Designing a nanobody against MacB

The target is the macrolide export ATP-binding/permease protein MacB.

Target sequence: MIDLRGIKKIYATGDIRVIALAGVDLHVDEGEFVSIMGPSGSGKSTMMNILGCLDTPSAGEYILDGTDVSKASGNQLAVIRNQKIGFVFQGFNLLPRTTAIENVELPLLYAGVGARERKERALQALAAVGLGQRVHHKPKELSGGQQQRVAIARALATRPAIILADEPTGNLDSKSSEEVMAIFQKLHAEGNTILIVTHEPDIAEYTRRIVRFRDGHIEGDEAVANPRVANPREETDESAEKKEVAS

Starting nanobody, numbered sequentially rather than by an antibody scheme: QVQLVESGGSLVQPGGSLRLSCAASGRTSGINAMGWFRQAPGKEREFVAAIFLKVGETNYADSAKGRFTLSRDNTKNTVYLQMNSLKPDDTAVYYCAAGVNVFLLLSGFYADYWGQGTQVTVSS

In silico complex, binder last:
Amino acid sequence: MIDLRGIKKIYATGDIRVIALAGVDLHVDEGEFVSIMGPSGSGKSTMMNILGCLDTPSAGEYILDGTDVSKASGNQLAVIRNQKIGFVFQGFNLLPRTTAIENVELPLLYAGVGARERKERALQALAAVGLGQRVHHKPKELSGGQQQRVAIARALATRPAIILADEPTGNLDSKSSEEVMAIFQKLHAEGNTILIVTHEPDIAEYTRRIVRFRDGHIEGDEAVANPRVANPREETDESAEKKEVAS
Amino acid sequence: QVQLVESGGSLVQPGGSLRLSCAASGRTSGINAMGWFRQAPGKEREFVAAIFLKVGETNYADSAKGRFTLSRDNTKNTVYLQMNSLKPDDTAVYYCAAGVNVFLLLSGFYADYWGQGTQVTVSS
Repeated sequence: MIDLRGIKKIYATGDIRVIALAGVDLHVDEGEFVSIMGPSGSGKSTMMNILGCLDTPSAGEYILDGTDVSKASGNQLAVIRNQKIGFVFQGFNLLPRTTAIENVELPLLYAGVGARERKERALQALAAVGLGQRVHHKPKELSGGQQQRVAIARALATRPAIILADEPTGNLDSKSSEEVMAIFQKLHAEGNTILIVTHEPDIAEYTRRIVRFRDGHIEGDEAVANPRVANPREETDESAEKKEVAS
Repeated sequence: QVQLVESGGSLVQPGGSLRLSCAASGRTSGINAMGWFRQAPGKEREFVAAIFLKVGETNYADSAKGRFTLSRDNTKNTVYLQMNSLKPDDTAVYYCAAGVNVFLLLSGFYADYWGQGTQVTVSS
């Protein structure tokens, strides 16, 4: 699914050069559940941007789902991002005046999916994240945890090659974080390839593999022997509605 | 290939107005959002405003709210930034930006395409 070969990233501003990635090799198979960890300045955020095709490497090769994206043009990268990568961000990045179902439908609209099919797929995706009763709510009417679940549904709706989540629990309380991680664990069990960038060791323990960055290198790449199991959510849409009002 | 061409940057007095325009050309069928970023000397590039071209939904940085208005002409693949009540702090190079992923651009996080920039100078 993902193959990084000698990936370097060097930022040059005037006479200053910063080596953010110093030659990274990483392979991720289809259906893996991987966390990417490291302290500030380790290269973890630079790696997220390269994996997401949001930035290009200075050197090396990146193969995504059989396509060499390191040689792709800007137009080709834009298509790859929209078709192959489902993004989940700490800040949710939902359109604030658009309902949950409309937010989930939009990537499908740009992919040319017809109105009936995109509505059906968007409803299925929202139901899969436990928001079947809130499809017409706007982001301001949803809790942070519910907004993140809309963002996960949006990422799923396009049936991407990978799901790439950047600090997906960073703005959530511990209960909501566990509920979001339960959704990721379910999606992984269903065969999705999932990468999570996080600084939280507890969140990384829900995954099957931890890749640790330091000083622009991978310093560790290890299987999680006993992944934490997120408890199933017991809350209903009614409980989530009460949290919306209280926040 | 997508090309973004800005125009309208000028020298103005404080309290004045300017209208910036950005025309997109080339393979524009995949562009779903357009907007503006700016970079003042010695500062990082910052988000100003963006619009979802098909729907017309906009987002503005706090520094732009109430003073700047972003509008579109989809028949010309062009967006306009009307800047009113200009302040010396608005002095910057203004960059047009465009994106395939509406959510990345409207949040100010990422743009797929960039213009060369147009200088706006507000001198007291």

All structures and binding outcomes here are computed predictions, and none comes from an experiment.

The first trial makes the mutation N32I in the binder's CDR1, and the result is inferior by the score. A polar amide gives way to a branched hydrocarbon, but neither version of the nanobody can be placed reliably on the target, so contacts cannot explain the difference. The starting design remains the parent sequence, the best design so far and the one on which the next trial is built.

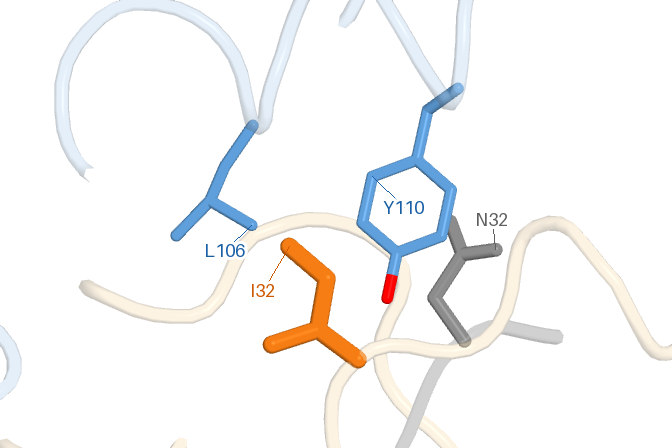
N32I is shown near target L106 and Y110, with the old side chain in gray, the new one in orange and target residues in blue. Only one of the repeated predictions is pictured each time, with dashes for its possible hydrogen bonds; the description keeps to bonds found in a majority of the models.

The second trial pairs N101I with F103H in CDR3, and it too is inferior by the score. The binder's position is still uncertain, and the effects of the two mutations cannot be separated. Neither is kept.

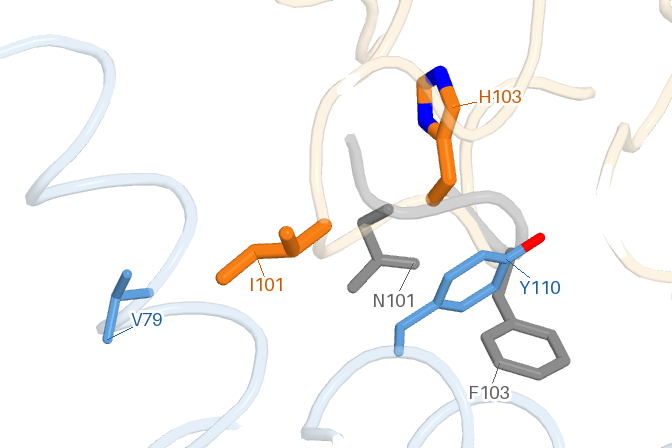
N101I and F103H appear with target V79 and Y110, with the old binder laid onto the new pose.

In the third trial, V102P and F109R in CDR3 give a design that is superior by the score. The nanobody now has a well-defined predicted position. Binder P102 rests against target Y110, while binder R109 lies against target F89, hydrogen bonds to target N49 and forms a salt bridge with target D166. Arginine suits such a site because its long stem can cover an aromatic ring while its charged tip reaches polar partners. Proline may help by stiffening the loop, although neither mutation can be credited alone. Both enter the parent sequence.

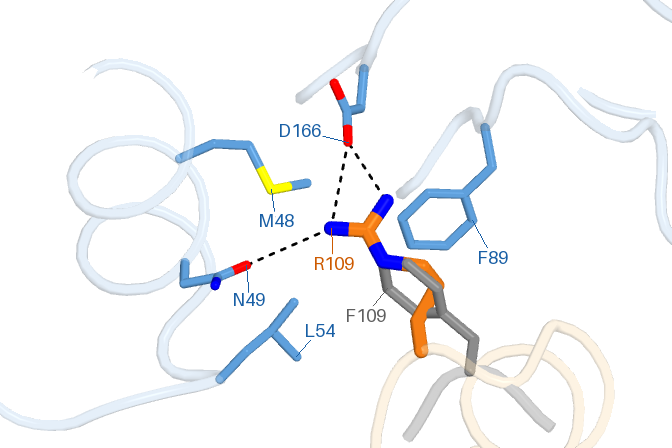
F109R is shown among target M48, N49, L54, F89 and D166.

The fourth trial, F103Y with Y113V in CDR3, comes out about level with the parent sequence. Binder F103 sits against target L106, P107 and R154, and tyrosine keeps the contacts with P107 and R154. Binder Y113 hydrogen bonds to target N75, whereas valine makes no lasting contact. Unless the two effects cancel, this suggests that position 103 tolerates a similar ring and that the bond to N75 is dispensable. The parent sequence is unchanged.

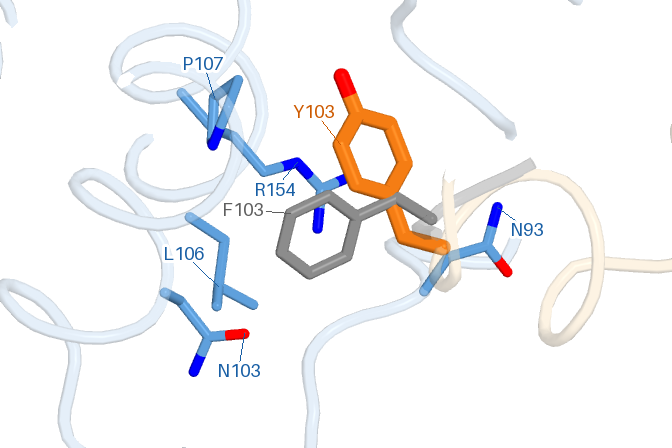
F103Y is shown with target N93, N103, L106, P107 and R154.

A33G in CDR1, the fifth trial, is superior by the score. Neither alanine nor glycine steadily touches the target, so direct contacts do not explain the gain. Elsewhere, binder L106 comes to rest against target N93. Removing a methyl group may give the neighbouring loops room or freedom to settle differently. G33 is carried forward.

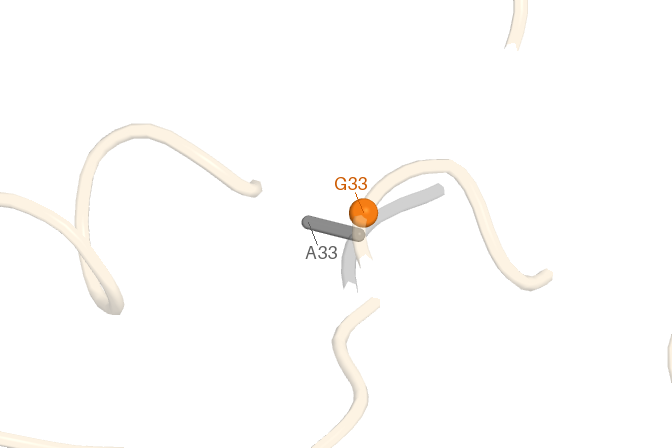
A33G is shown with no target residue close enough to be drawn.

The sixth trial combines F103D and L106S in CDR3, and by the score it is inferior to the parent sequence. Binder D103 forms a salt bridge with target R154 and a backbone hydrogen bond to target N93, but gives up the phenylalanine's contacts with target L106 and P107. Binder S106 hydrogen bonds to N93 where leucine only leaned on it, and binder R109 loses its bond to target N49. The new polar contacts may not repay the lost nonpolar packing and the cost of stripping water from a carboxylate, though either mutation could be responsible. Both are dropped.

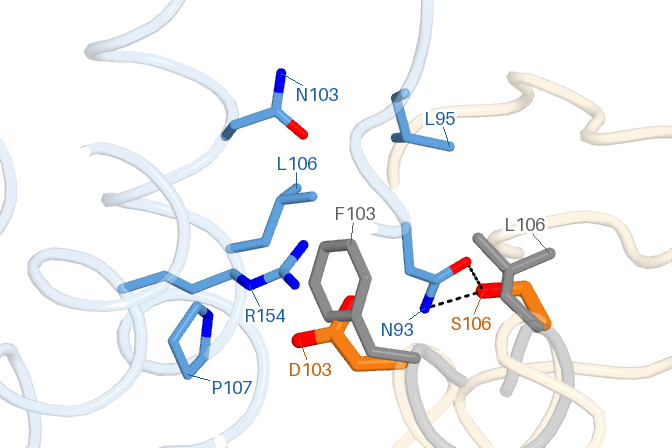
F103D and L106S appear with target N93, L95, N103, L106, P107 and R154.

With N32V in CDR1, the seventh trial is far inferior by the score. Valine touches target Y110 just as asparagine does, but the surroundings shift. Binder F52 loses contact with target L106 and Y110, and binder Y113 loses its bond to target N75. New contacts from binder N101, P102 and L106, to target N82, L106 and L95 respectively, do not compensate. Valine and the isoleucine tried earlier are both nonpolar and branched next to the backbone, so that kind of side chain may fit poorly here. N32 stays.

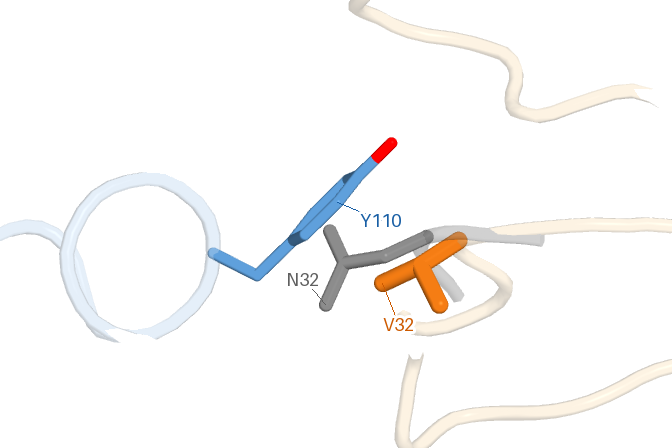
N32V is shown beside target Y110.

The eighth trial introduces D112W in CDR3 and is inferior by a wide margin. In the parent sequence, binder D112 forms a salt bridge with target R81. With tryptophan there, the nanobody no longer has a reliable predicted position. The loss of the charge pair, the bulk of the indole ring or both could be the cause, and the aspartate is retained.

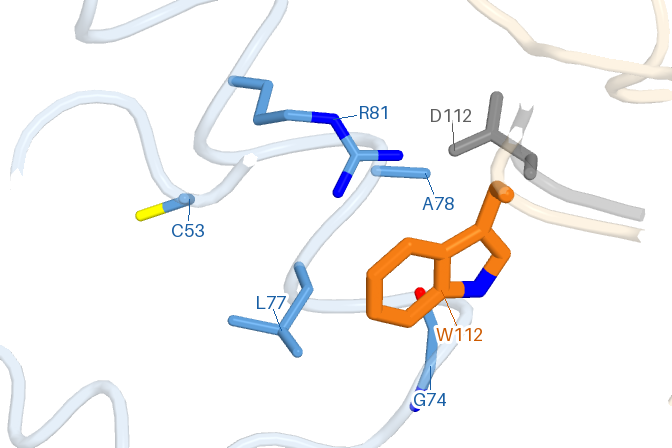
D112W is shown with target C53, G74, L77, A78 and R81.

Next, the ninth trial makes F103H and Y113H in CDR3, a pair that proves inferior by the score. Binder H103 touches and hydrogen bonds to target R154, but lacks the phenylalanine's contacts with target L106 and P107. Binder H113 only grazes target N75, to which tyrosine hydrogen bonds. Since losing that bond is tolerated in the fourth trial, the smaller, more polar ring at 103 is the likelier cause, although this trial does not isolate it. Neither histidine is kept.

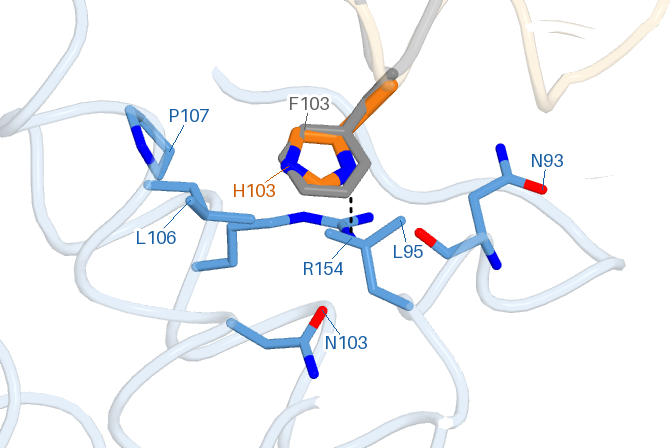
F103H is shown among target N93, L95, N103, L106, P107 and R154.

For P102L in CDR3, the tenth trial, the result is again inferior by the score. Leucine still meets target Y110, and binder L106 gains a contact with target L95. However, binder F52 comes away from target L106 and Y110, and the binder's own Y110 loses its hydrogen bond to target R81. Proline's value may therefore lie in a compact ring that restricts the backbone and keeps other side chains in place. The parent sequence keeps P102.

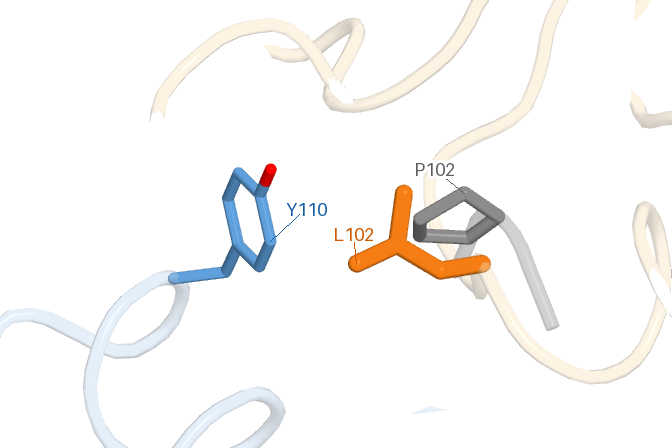
P102L is shown next to target Y110.

The eleventh trial, L106T in CDR3, is superior by the score. Where leucine merely rests on target N93, threonine hydrogen bonds to it. Binder F103 and S107 also gain backbone hydrogen bonds to N93, although F103 loses contact with target P107. A small hydroxyl-bearing side chain seems to let the loop sit closely around this asparagine. Serine makes a similar bond in the sixth trial, where F103D may mask any benefit. T106 joins the parent sequence.

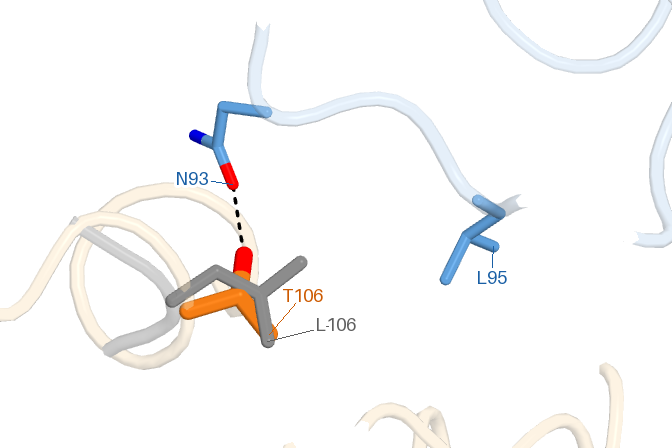
L106T is shown with target N93 and L95.

In the twelfth trial, E57L in CDR2 and L104M in CDR3 together are superior by the score. Binder E57 lies against target L95 and R97, while leucine lies against L95 and T98, giving the nonpolar L95 a better-matched neighbour. Binder M104 touches target L54, F87 and F89, as the leucine it replaces does, and its flexible chain may fit that hydrophobic patch more closely. Binder V100 also gains contact with target N82, and binder F103 regains target P107. The share of each mutation is unknown, and both are carried forward.

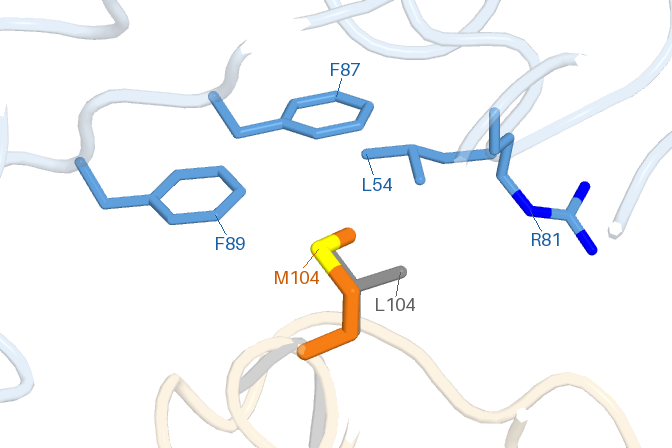
L104M is shown among target L54, R81, F87 and F89.

T106Y in CDR3 is the thirteenth trial, and by the score it is far inferior. Tyrosine leans on target L95 instead of hydrogen bonding to target N93. In CDR2, binder L57 loses target L95 and T98, and binder L53 loses its backbone hydrogen bond to target Y110. The large ring probably competes for space near L95 and displaces CDR2. The threonine stays.

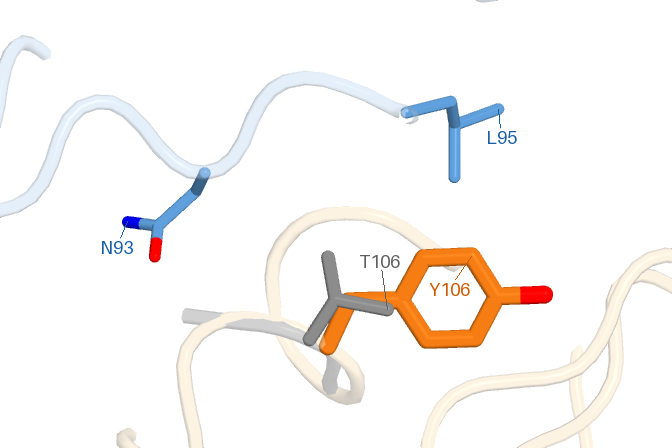
T106Y appears beside target N93 and L95.

The fourteenth trial joins Y110W and Y113K in CDR3, giving a design greatly inferior by the score. In the parent sequence, binder Y110 fits against target L54 and R81 and hydrogen bonds to R81, while binder Y113 bonds to target N75. The variant cannot be placed on the target with confidence. Tryptophan is larger and lacks tyrosine's hydroxyl, and lysine may disturb the nearby pairing of binder D112 with R81, so either could contribute. Both are discarded.

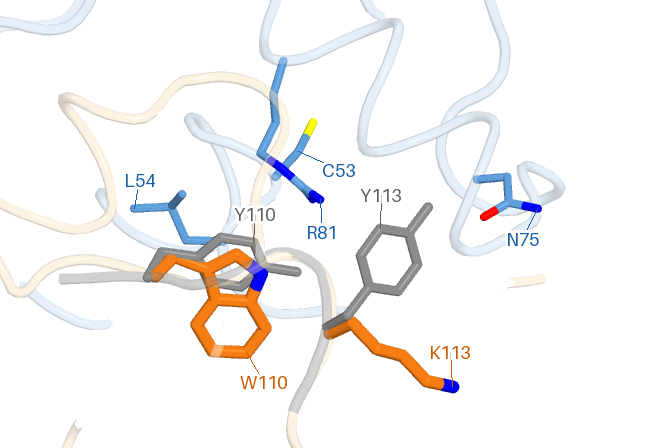
Y110W and Y113K appear with target C53, L54, N75 and R81, with the variant laid onto the earlier design's pose.

The best design overall comes from the twelfth trial and carries A33G, E57L, V102P, L104M, L106T and F109R. It is far superior to the starting nanobody by the score, and its interface is predicted with confidence.

Final sequence: QVQLVESGGSLVQPGGSLRLSCAASGRTSGINGMGWFRQAPGKEREFVAAIFLKVGLTNYADSAKGRFTLSRDNTKNTVYLQMNSLKPDDTAVYYCAAGVNPFMLTSGRYADYWGQGTQVTVSS

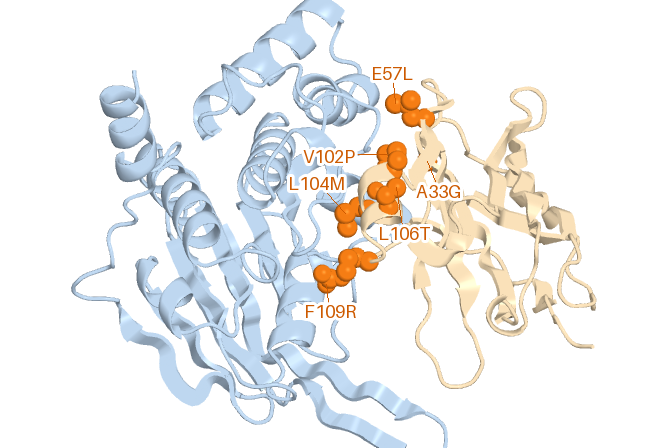
The whole final complex is shown with the target in pale blue, the binder in pale orange and the side chains that differ from the start as orange spheres.

Against MacB, the predictions favor a CDR3 that combines nonpolar packing with well-placed polar partners. Binder position 103 suits a phenylalanine-like ring against target L95, L106, P107 and R154, and position 104 a hydrophobic chain such as methionine against target L54, F87 and F89. Threonine at 106, helped by the neighbouring backbone, hydrogen bonds to target N93. Arginine at 109 and aspartate at 112 complement the charges of target D166 and R81, and tyrosine at 110 engages target L54 and R81.

The predictions also favor keeping binder N32, F52, L53, K54 and P102 gathered around target Y110, with glycine at 33 and with leucine at 57 against target L95 and T98. They disfavor valine or isoleucine at 32, leucine at 102, and bulky rings at 106 or 112. On the weaker evidence of paired mutations, they also disfavor aspartate or histidine at 103, and tryptophan at 110 combined with lysine at 113. A new hydrogen bond or salt bridge is most likely to improve predicted binding when the packing around it is largely preserved.